# Shaping a nanobody against a cyanovirin-N domain protein

The starting design is a 115-residue nanobody that sits against a cyanovirin-N domain-containing protein from Scleroderma citrinum, using all three CDR loops and part of its framework. Every structure and binding effect described here is computed, not measured.

Target: MYLFGSLILAAISTCSAANELNHFAYSCDSSTLSGTVLISNCQREDGLYVSSSIDLVDCLVNTNGILAYCQNGNYGPTCSGYSLSGTVLSCTCLDFQQAGQSTSIDLNCCVTNTDGTLTC

Starting nanobody: QVQLQESGGGLVQPGGSLRLSCAASGSISGLYFVGWYRQPPGKQREWVATIMSGGITYYADSVKGRFAISRDNAKNTVYLQMNDLKPEDTAVYYCNAWSRSGNSWGQGTQVTVSS

Modelled complex:
Amino acid sequence: MYLFGSLILAAISTCSAANELNHFAYSCDSSTLSGTVLISNCQREDGLYVSSSIDLVDCLVNTNGILAYCQNGNYGPTCSGYSLSGTVLSCTCLDFQQAGQSTSIDLNCCVTNTDGTLTC
Amino acid sequence: QVQLQESGGGLVQPGGSLRLSCAASGSISGLYFVGWYRQPPGKQREWVATIMSGGITYYADSVKGRFAISRDNAKNTVYLQMNDLKPEDTAVYYCNAWSRSGNSWGQGTQVTVSS
């Protein structure tokens, strides 16, 4: 999947396997999207749930039609048709030819809940 | 919205070189994708090269090794250095950029490679 763009693509992914620590889905539920904004009910350290949100443009990049984790990657301008199934974001993102490509990413790799606050 | 202006096109012999410039109105540090595209006579526009905000570059197979995209943030300009030009490189070359405010295209600059 990352054969496109040769050797340098390995350096642009800061999101390792989906088994990274602080996966928000362990302590958040009822996740929805409003445009590029992820909204979820997240558990605080005191056990109470609060609504929290994060704009995924601060978390994701579109490179040639493939979503990946990248702080401030701002995938939104070149992607559309967002859907969320569980923690998996799916959408259509433009490749370099500006053709739409189906792509998805498991947000659990990238989004963290800290005391009820979503971050990446 | 950023405005883009291409320059540097012209007539060149096969094997020659040209450098295209794409000047942006305002800072290019806020741009996510800056790319060069070309439209050969009678054909649809095709992708040539892209420079990402982090500086990583990508090229179409047809130009890889001959073209180099770069940017100069101080001058708010993106360049396309075109070497070893071939007749099939003849096209109108367009600069394209994506920002939080949307997609911007320049007006194009003609490159003609002919003996």

Residues are numbered sequentially along each chain, not by an antibody scheme. The binder's Trp47, Thr50 and Tyr58 gather around Phe96 in a target loop, with Tyr58 also reaching target Thr63. Binder Tyr37 hydrogen-bonds to the backbone of that phenylalanine and to target Gln98, which also bonds to binder Asn96. In CDR1, Tyr32 rests on target Asn74 and Pro77, and Phe33 on target Thr78. Trp98 of CDR3 spans target Pro77, Thr78, Leu94 and Gln98.

Each design is made from, and compared with, the best one so far, called the parent.

## The aromatic contacts of the three loops

What is the predicted net effect of Y58M on binding?

Result: A net loss. Binder Tyr58 in CDR2 lies against target Thr63 and Phe96, and with methionine there the nanobody cannot be placed reliably. A flexible chain is probably a poor substitute for a flat ring.

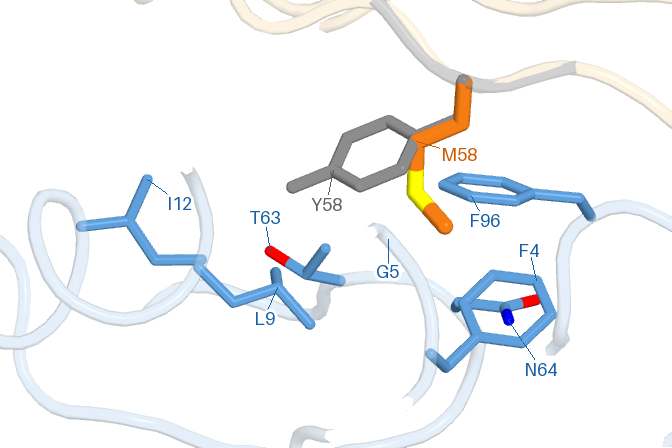
Y58M overlaid on the parent's pose near target Thr63 and Phe96, with the old side chain gray, the new one orange and target residues blue. These views use one predicted model apiece and draw its polar contacts as dashes; some don't hold up in repeat predictions, and the text doesn't count them.

Does predicted binding rise after L31F/W98E?

Result: No, it falls sharply. Binder Leu31 has no steady contact, whereas Trp98 covers four target residues, and the variant has no dependable pose. Putting a charge on that partly nonpolar patch is the likelier cause, though the mutations are not separated.

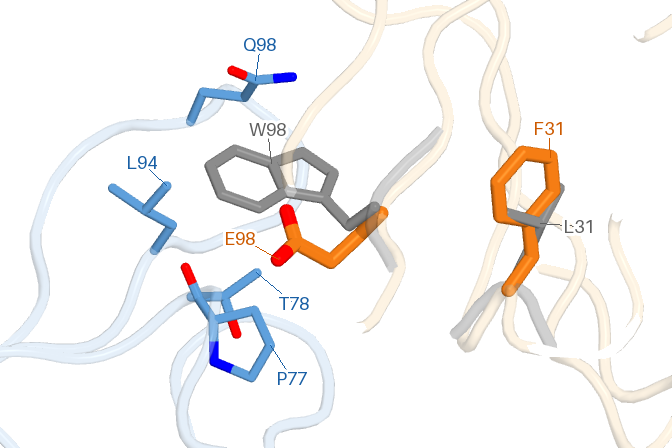
L31F/W98E overlaid on the parent's pose, with target Pro77, Thr78, Leu94 and Gln98.

Assume Y32F/T50I is introduced. Is binding predicted to drop?

Result: No, it is predicted to rise. Binder Phe32 keeps target Asn74 and Pro77, Ile50 keeps target Phe96, and binder Arg45 and Trp47 gain backbone hydrogen bonds to target Gln97. Isoleucine plausibly suits the target's ring better than polar threonine, but either mutation could contribute. Both carry forward.

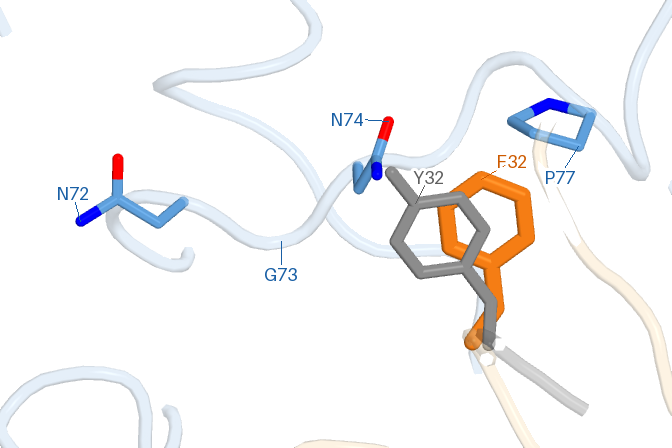
Y32F beside target Asn74 and Pro77.

How is F32Y/I56V expected to bind compared with the parent?

Result: About as the parent does. Either ring at binder position 32 meets target Asn74 and Pro77, and Val56 gives up only a glancing contact with target Cys15. Neither mutation is kept.

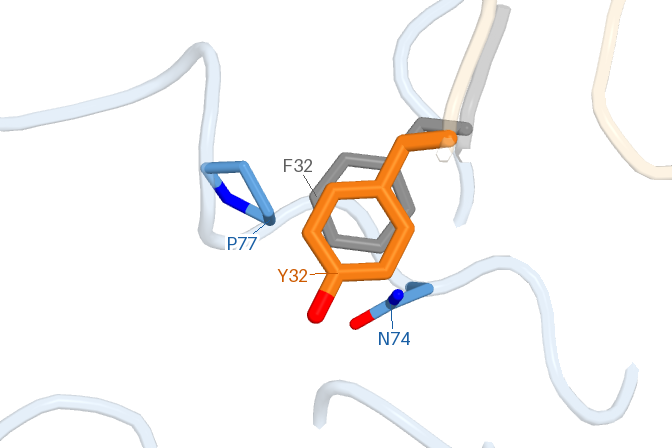
F32Y with target Asn74 and Pro77.

Is L31I/F32Y predicted to be a stronger binder, a weaker binder or unchanged?

Result: Essentially unchanged. Binder position 31 still lacks a steady partner. The pose moves, and Tyr32 meets target Asn74 and Thr78 instead of Asn74 and Pro77. The parent stays.

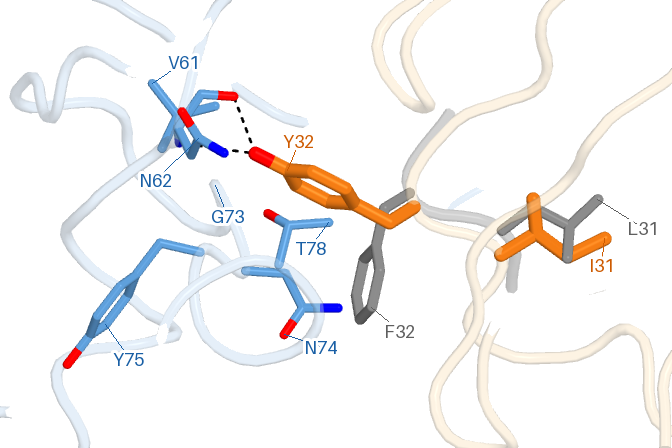
L31I/F32Y near target Asn74 and Thr78, with the parent overlaid on the new pose.

## Around target Phe96 and Thr63

What happens to predicted binding in the G55R/Y58F variant?

Result: It goes up. Binder position 55 makes no steady contact before or after, and Phe58 keeps the tyrosine's contacts with target Thr63 and Phe96, so the hydroxyl seems dispensable. The nanobody resettles, bringing its Phe32 onto target Thr78 and its Phe33 onto target Phe96. Neither mutation can be credited alone, and both join the parent.

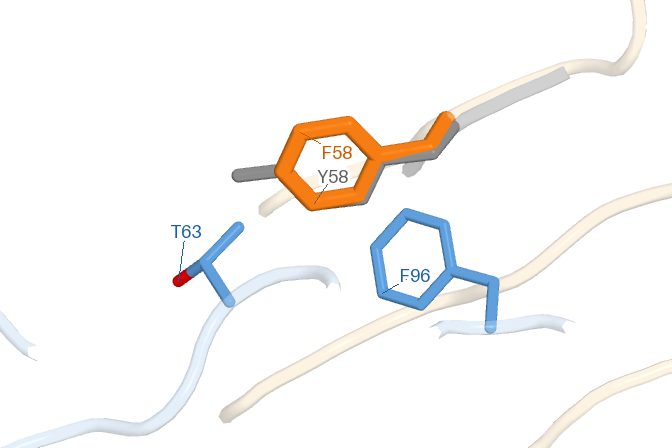
Y58F beside target Thr63 and Phe96.

What net effect is M52D computed to have on binding?

Result: A large net loss. In this parent, binder Met52 also lies against target Thr63 and Phe96, and aspartate leaves no trustworthy pose. Burying a carboxylate beside a nonpolar ring probably costs hydration with little in return.

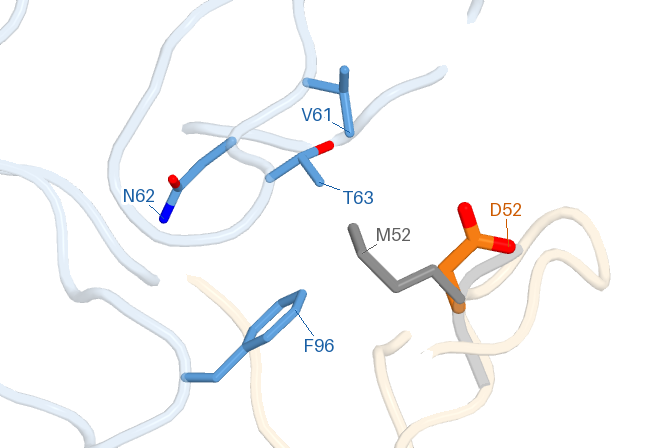
M52D overlaid on the parent's pose, near target Asn62, Thr63 and Phe96.

Does modelled binding rise after I50V/R100L?

Result: No, it falls. Binder Val50 still meets target Phe96, with one carbon fewer. Binder Arg100 grazes target Val57, Asp58, Asn74 and Pro77, whereas Leu100 rests on Pro77 alone in an altered pose. Looser packing or the loss of a long, charged side chain could be responsible.

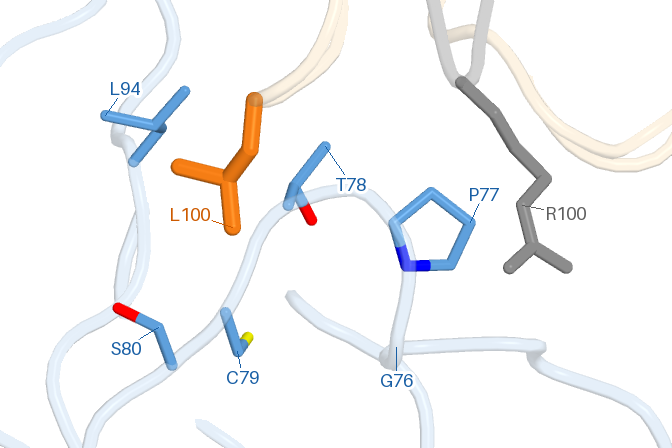
R100L near target Pro77, Thr78 and Leu94, with the parent overlaid on the new pose.

Assume F33Q is introduced. Is binding predicted to drop?

Result: No, it is predicted to rise. Binder Phe33 presses on target Phe96, while Gln33 only brushes target Asn62 and Phe96. These contacts do not explain the gain, though a slimmer, polar residue may fit more easily here. F33Q is carried forward.

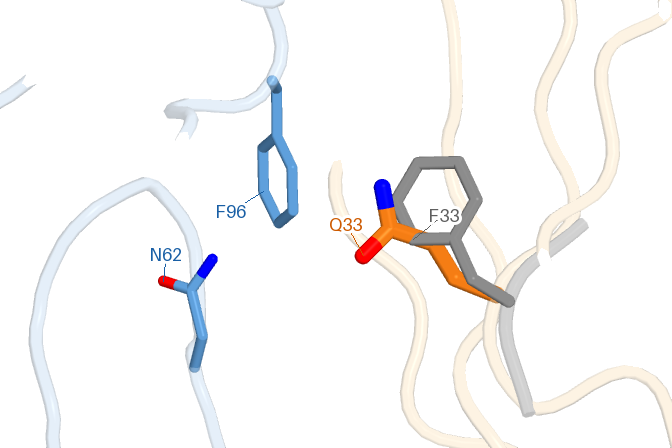
F33Q beside target Asn62 and Phe96.

## CDR1 and CDR3 at target Asn74 and Gln98

How is F32V/N96D expected to bind compared with the parent?

Result: Far more weakly. Binder Val32 keeps target Asn74 and Pro77 but loses Thr78, while Asp96 retains the hydrogen bond to target Gln98. As the pose changes, binder Trp105 reaches Gln98, but a salt bridge this parent makes between its Arg100 and target Asp58 breaks. Both the smaller side chain and the new charge may contribute.

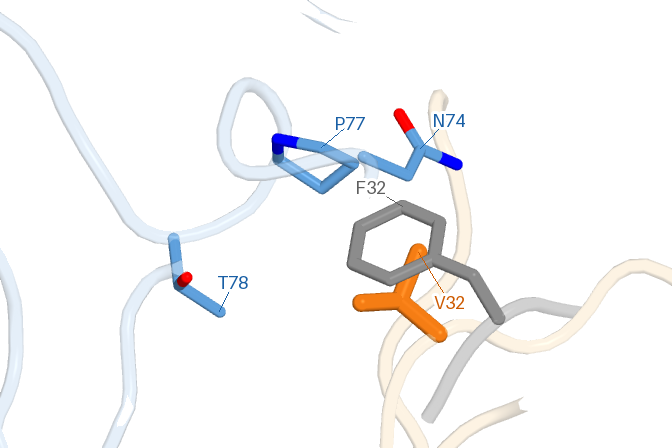
F32V beside target Asn74, Pro77 and Thr78.

Do the predictions class N96S as stronger, weaker or unchanged?

Result: Weaker. Binder Asn96 hydrogen-bonds to target Gln98, which serine hardly reaches. Serine is polar too, but apparently too short.

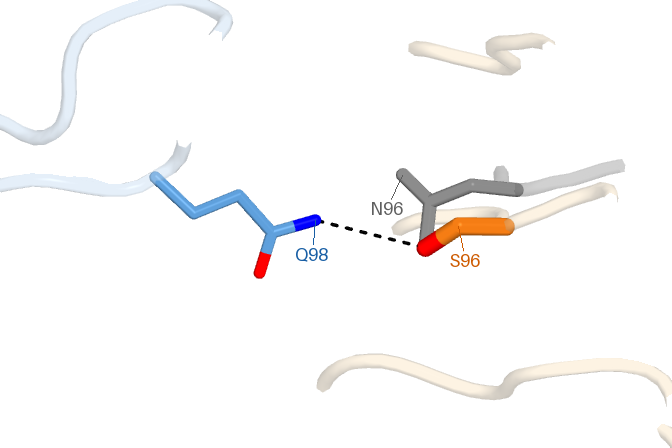
N96S beside target Gln98.

What happens to computed binding with F32L?

Result: It goes down. Binder Leu32 holds target Asn74 and Pro77 but, like valine, misses Thr78. Binder Trp98 gains contact with target Gln98, while Arg100 loses its hold on target Asp58 and Asn74. Nonpolar character alone seems insufficient at position 32.

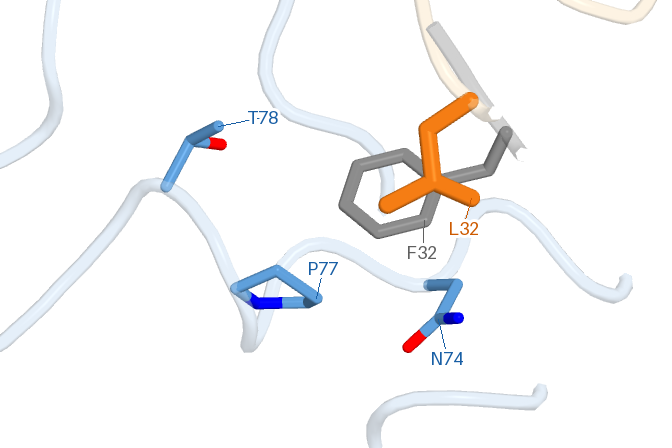
F32L beside target Asn74, Pro77 and Thr78.

What is the predicted net effect of Q33F/I56M?

Result: A net loss in binding. Binder Phe33 returns to target Phe96, position 56 trades a faint touch on target Thr14 for one on Cys15, and Arg100 loses its hydrogen bond to target Asn74. This agrees with the earlier preference for Gln33, although I56M may play a part.

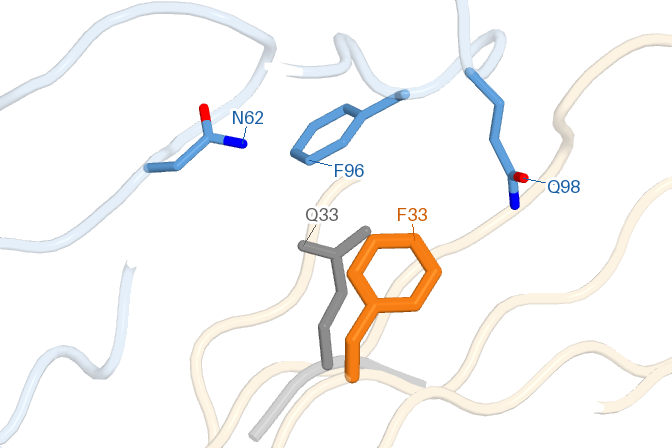
Q33F near target Asn62, Phe96 and Gln98.

Does predicted binding rise after F32Y alone?

Result: No, it falls. Binder Tyr32 gains a hydrogen bond to target Asn74 but leaves Thr78, and binder Arg100 loses its links to Asn74 and Asp58. Tyrosine may compete with the arginine for Asn74. That would fit its apparent tolerance in earlier designs, before Arg100 formed those links.

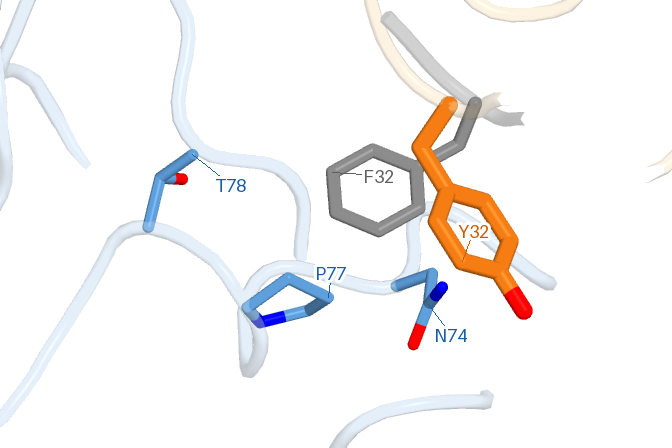
F32Y beside target Asn74, Pro77 and Thr78.

## Across the Phe96 and Pro77 patches

Assume F58L/S99D is introduced. Is binding predicted to drop?

Result: Yes, steeply. Binder Leu58 keeps target Phe96 but loses Thr63, position 99 still only skims target Pro77, and Arg100 comes away from target Asn74. The missing ring is a plausible cause, as with Y58M, but so is the acid placed next to Arg100.

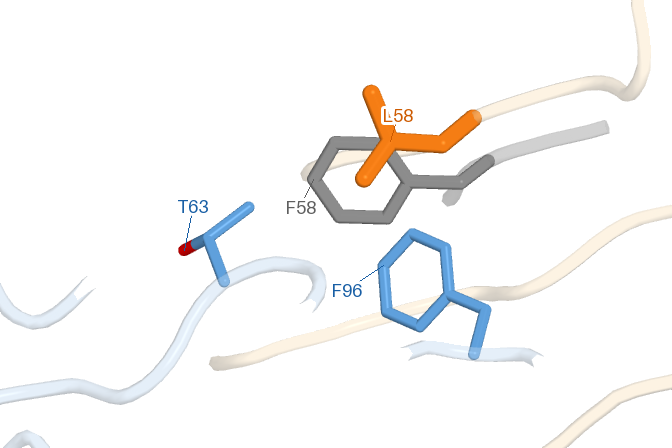
F58L beside target Thr63 and Phe96.

How is F32Q/R100P expected to bind compared with the parent?

Result: Far more weakly. The binder gives up both its ring on target Asn74, Pro77 and Thr78 and its arginine bonded to Asp58 and Asn74, and no convincing pose emerges. Proline cannot replace those bonds and may also distort CDR3.

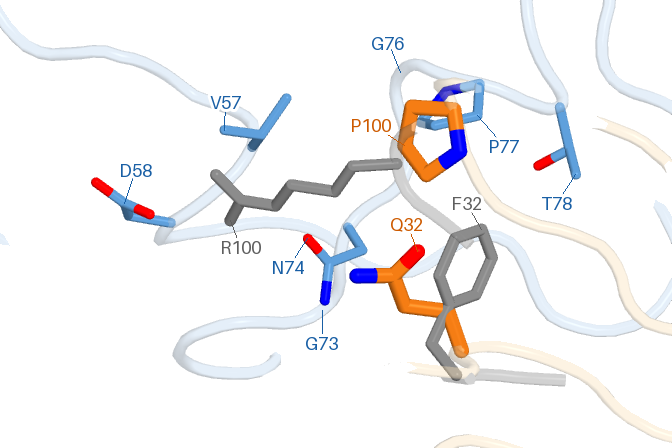
F32Q/R100P overlaid on the parent's pose, with target Asp58, Asn74, Pro77 and Thr78.

Is Q33L/I50F modelled as stronger, weaker or unchanged?

Result: Much weaker. In the parent, binder Ile50 sits against target Phe96 and Gln33 lightly touches it, whereas the variant's placement is uncertain. Phenylalanine may overfill the space at position 50, though its effect is not separated from that of Leu33.

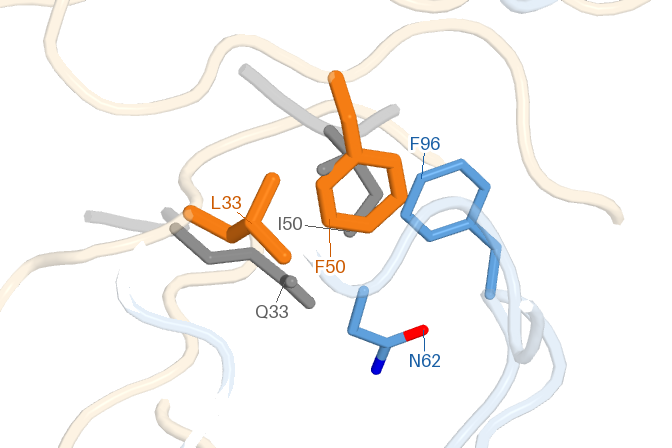
Q33L/I50F overlaid on the parent's pose, near target Asn62 and Phe96.

What happens to predicted binding with W98H?

Result: It goes down a long way. Binder Trp98 covers target Pro77, Thr78 and Leu94, but histidine reaches only Thr78. The nanobody moves, and its Arg100 loses the salt bridge to target Asp58 and its packing against Asn74. The smaller, more polar ring probably cannot cover this patch.

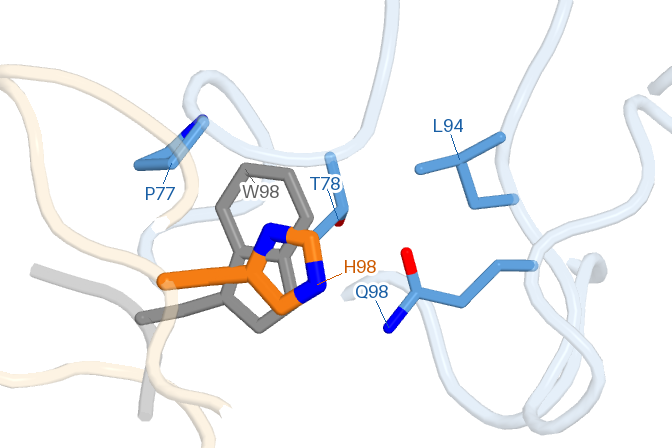
W98H beside target Pro77, Thr78, Leu94 and Gln98.

What net effect is F32Y/F58R computed to have on binding?

Result: A large net loss. Binder Tyr32 loses target Thr78, while Arg58 still lies along target Thr63 and Phe96. In the changed pose, binder Trp98 leaves target Pro77, and Arg100 loses its bonds to target Asp58 and Asn74. Since F32Y alone costs less, the flexible, charged Arg58 probably adds to the damage.

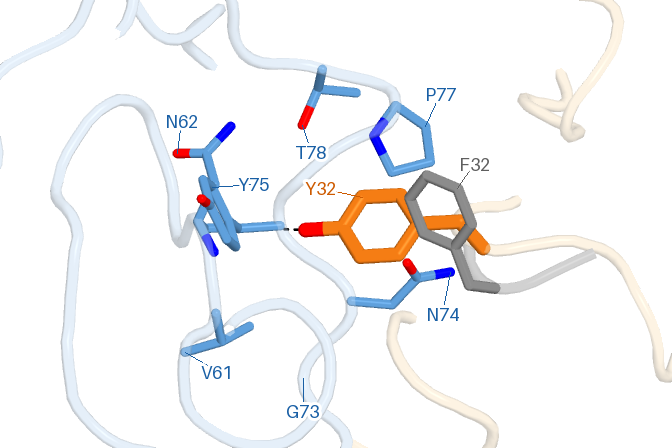
F32Y near target Asn74, Pro77 and Thr78.

## The whole interface

The best design overall is Y32F/F33Q/T50I/G55R/Y58F. It is predicted to bind far better than the starting nanobody, with a confidently modelled interface.

Final nanobody: QVQLQESGGGLVQPGGSLRLSCAASGSISGLFQVGWYRQPPGKQREWVAIIMSGRITFYADSVKGRFAISRDNAKNTVYLQMNDLKPEDTAVYYCNAWSRSGNSWGQGTQVTVSS

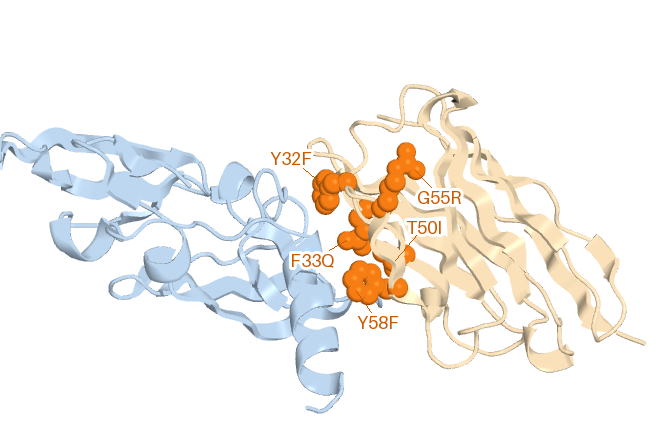
The final complex, with the target pale blue, the binder pale orange and side chains that differ from the start as orange spheres.

The predictions favor a nonpolar surround for target Phe96, built from binder Trp47, Ile50, Met52 and Phe58, with glutamine preferred to phenylalanine at nearby position 33. On target Pro77 and Thr78, they favor the binder's broad Trp98 and a plain phenyl ring at position 32. The favored polar links join binder Tyr37 and Asn96 to target Gln98, binder Arg45 and Trp47 to target Gln97 through backbone hydrogen bonds, and binder Arg100 to target Asp58 and Asn74.

They disfavor smaller side chains at binder positions 32, 96 and 98, an acid at 52, and loss of the ring at 58. On the less direct evidence of paired mutations, they also disfavor a bulky ring at 50 and replacement of Arg100.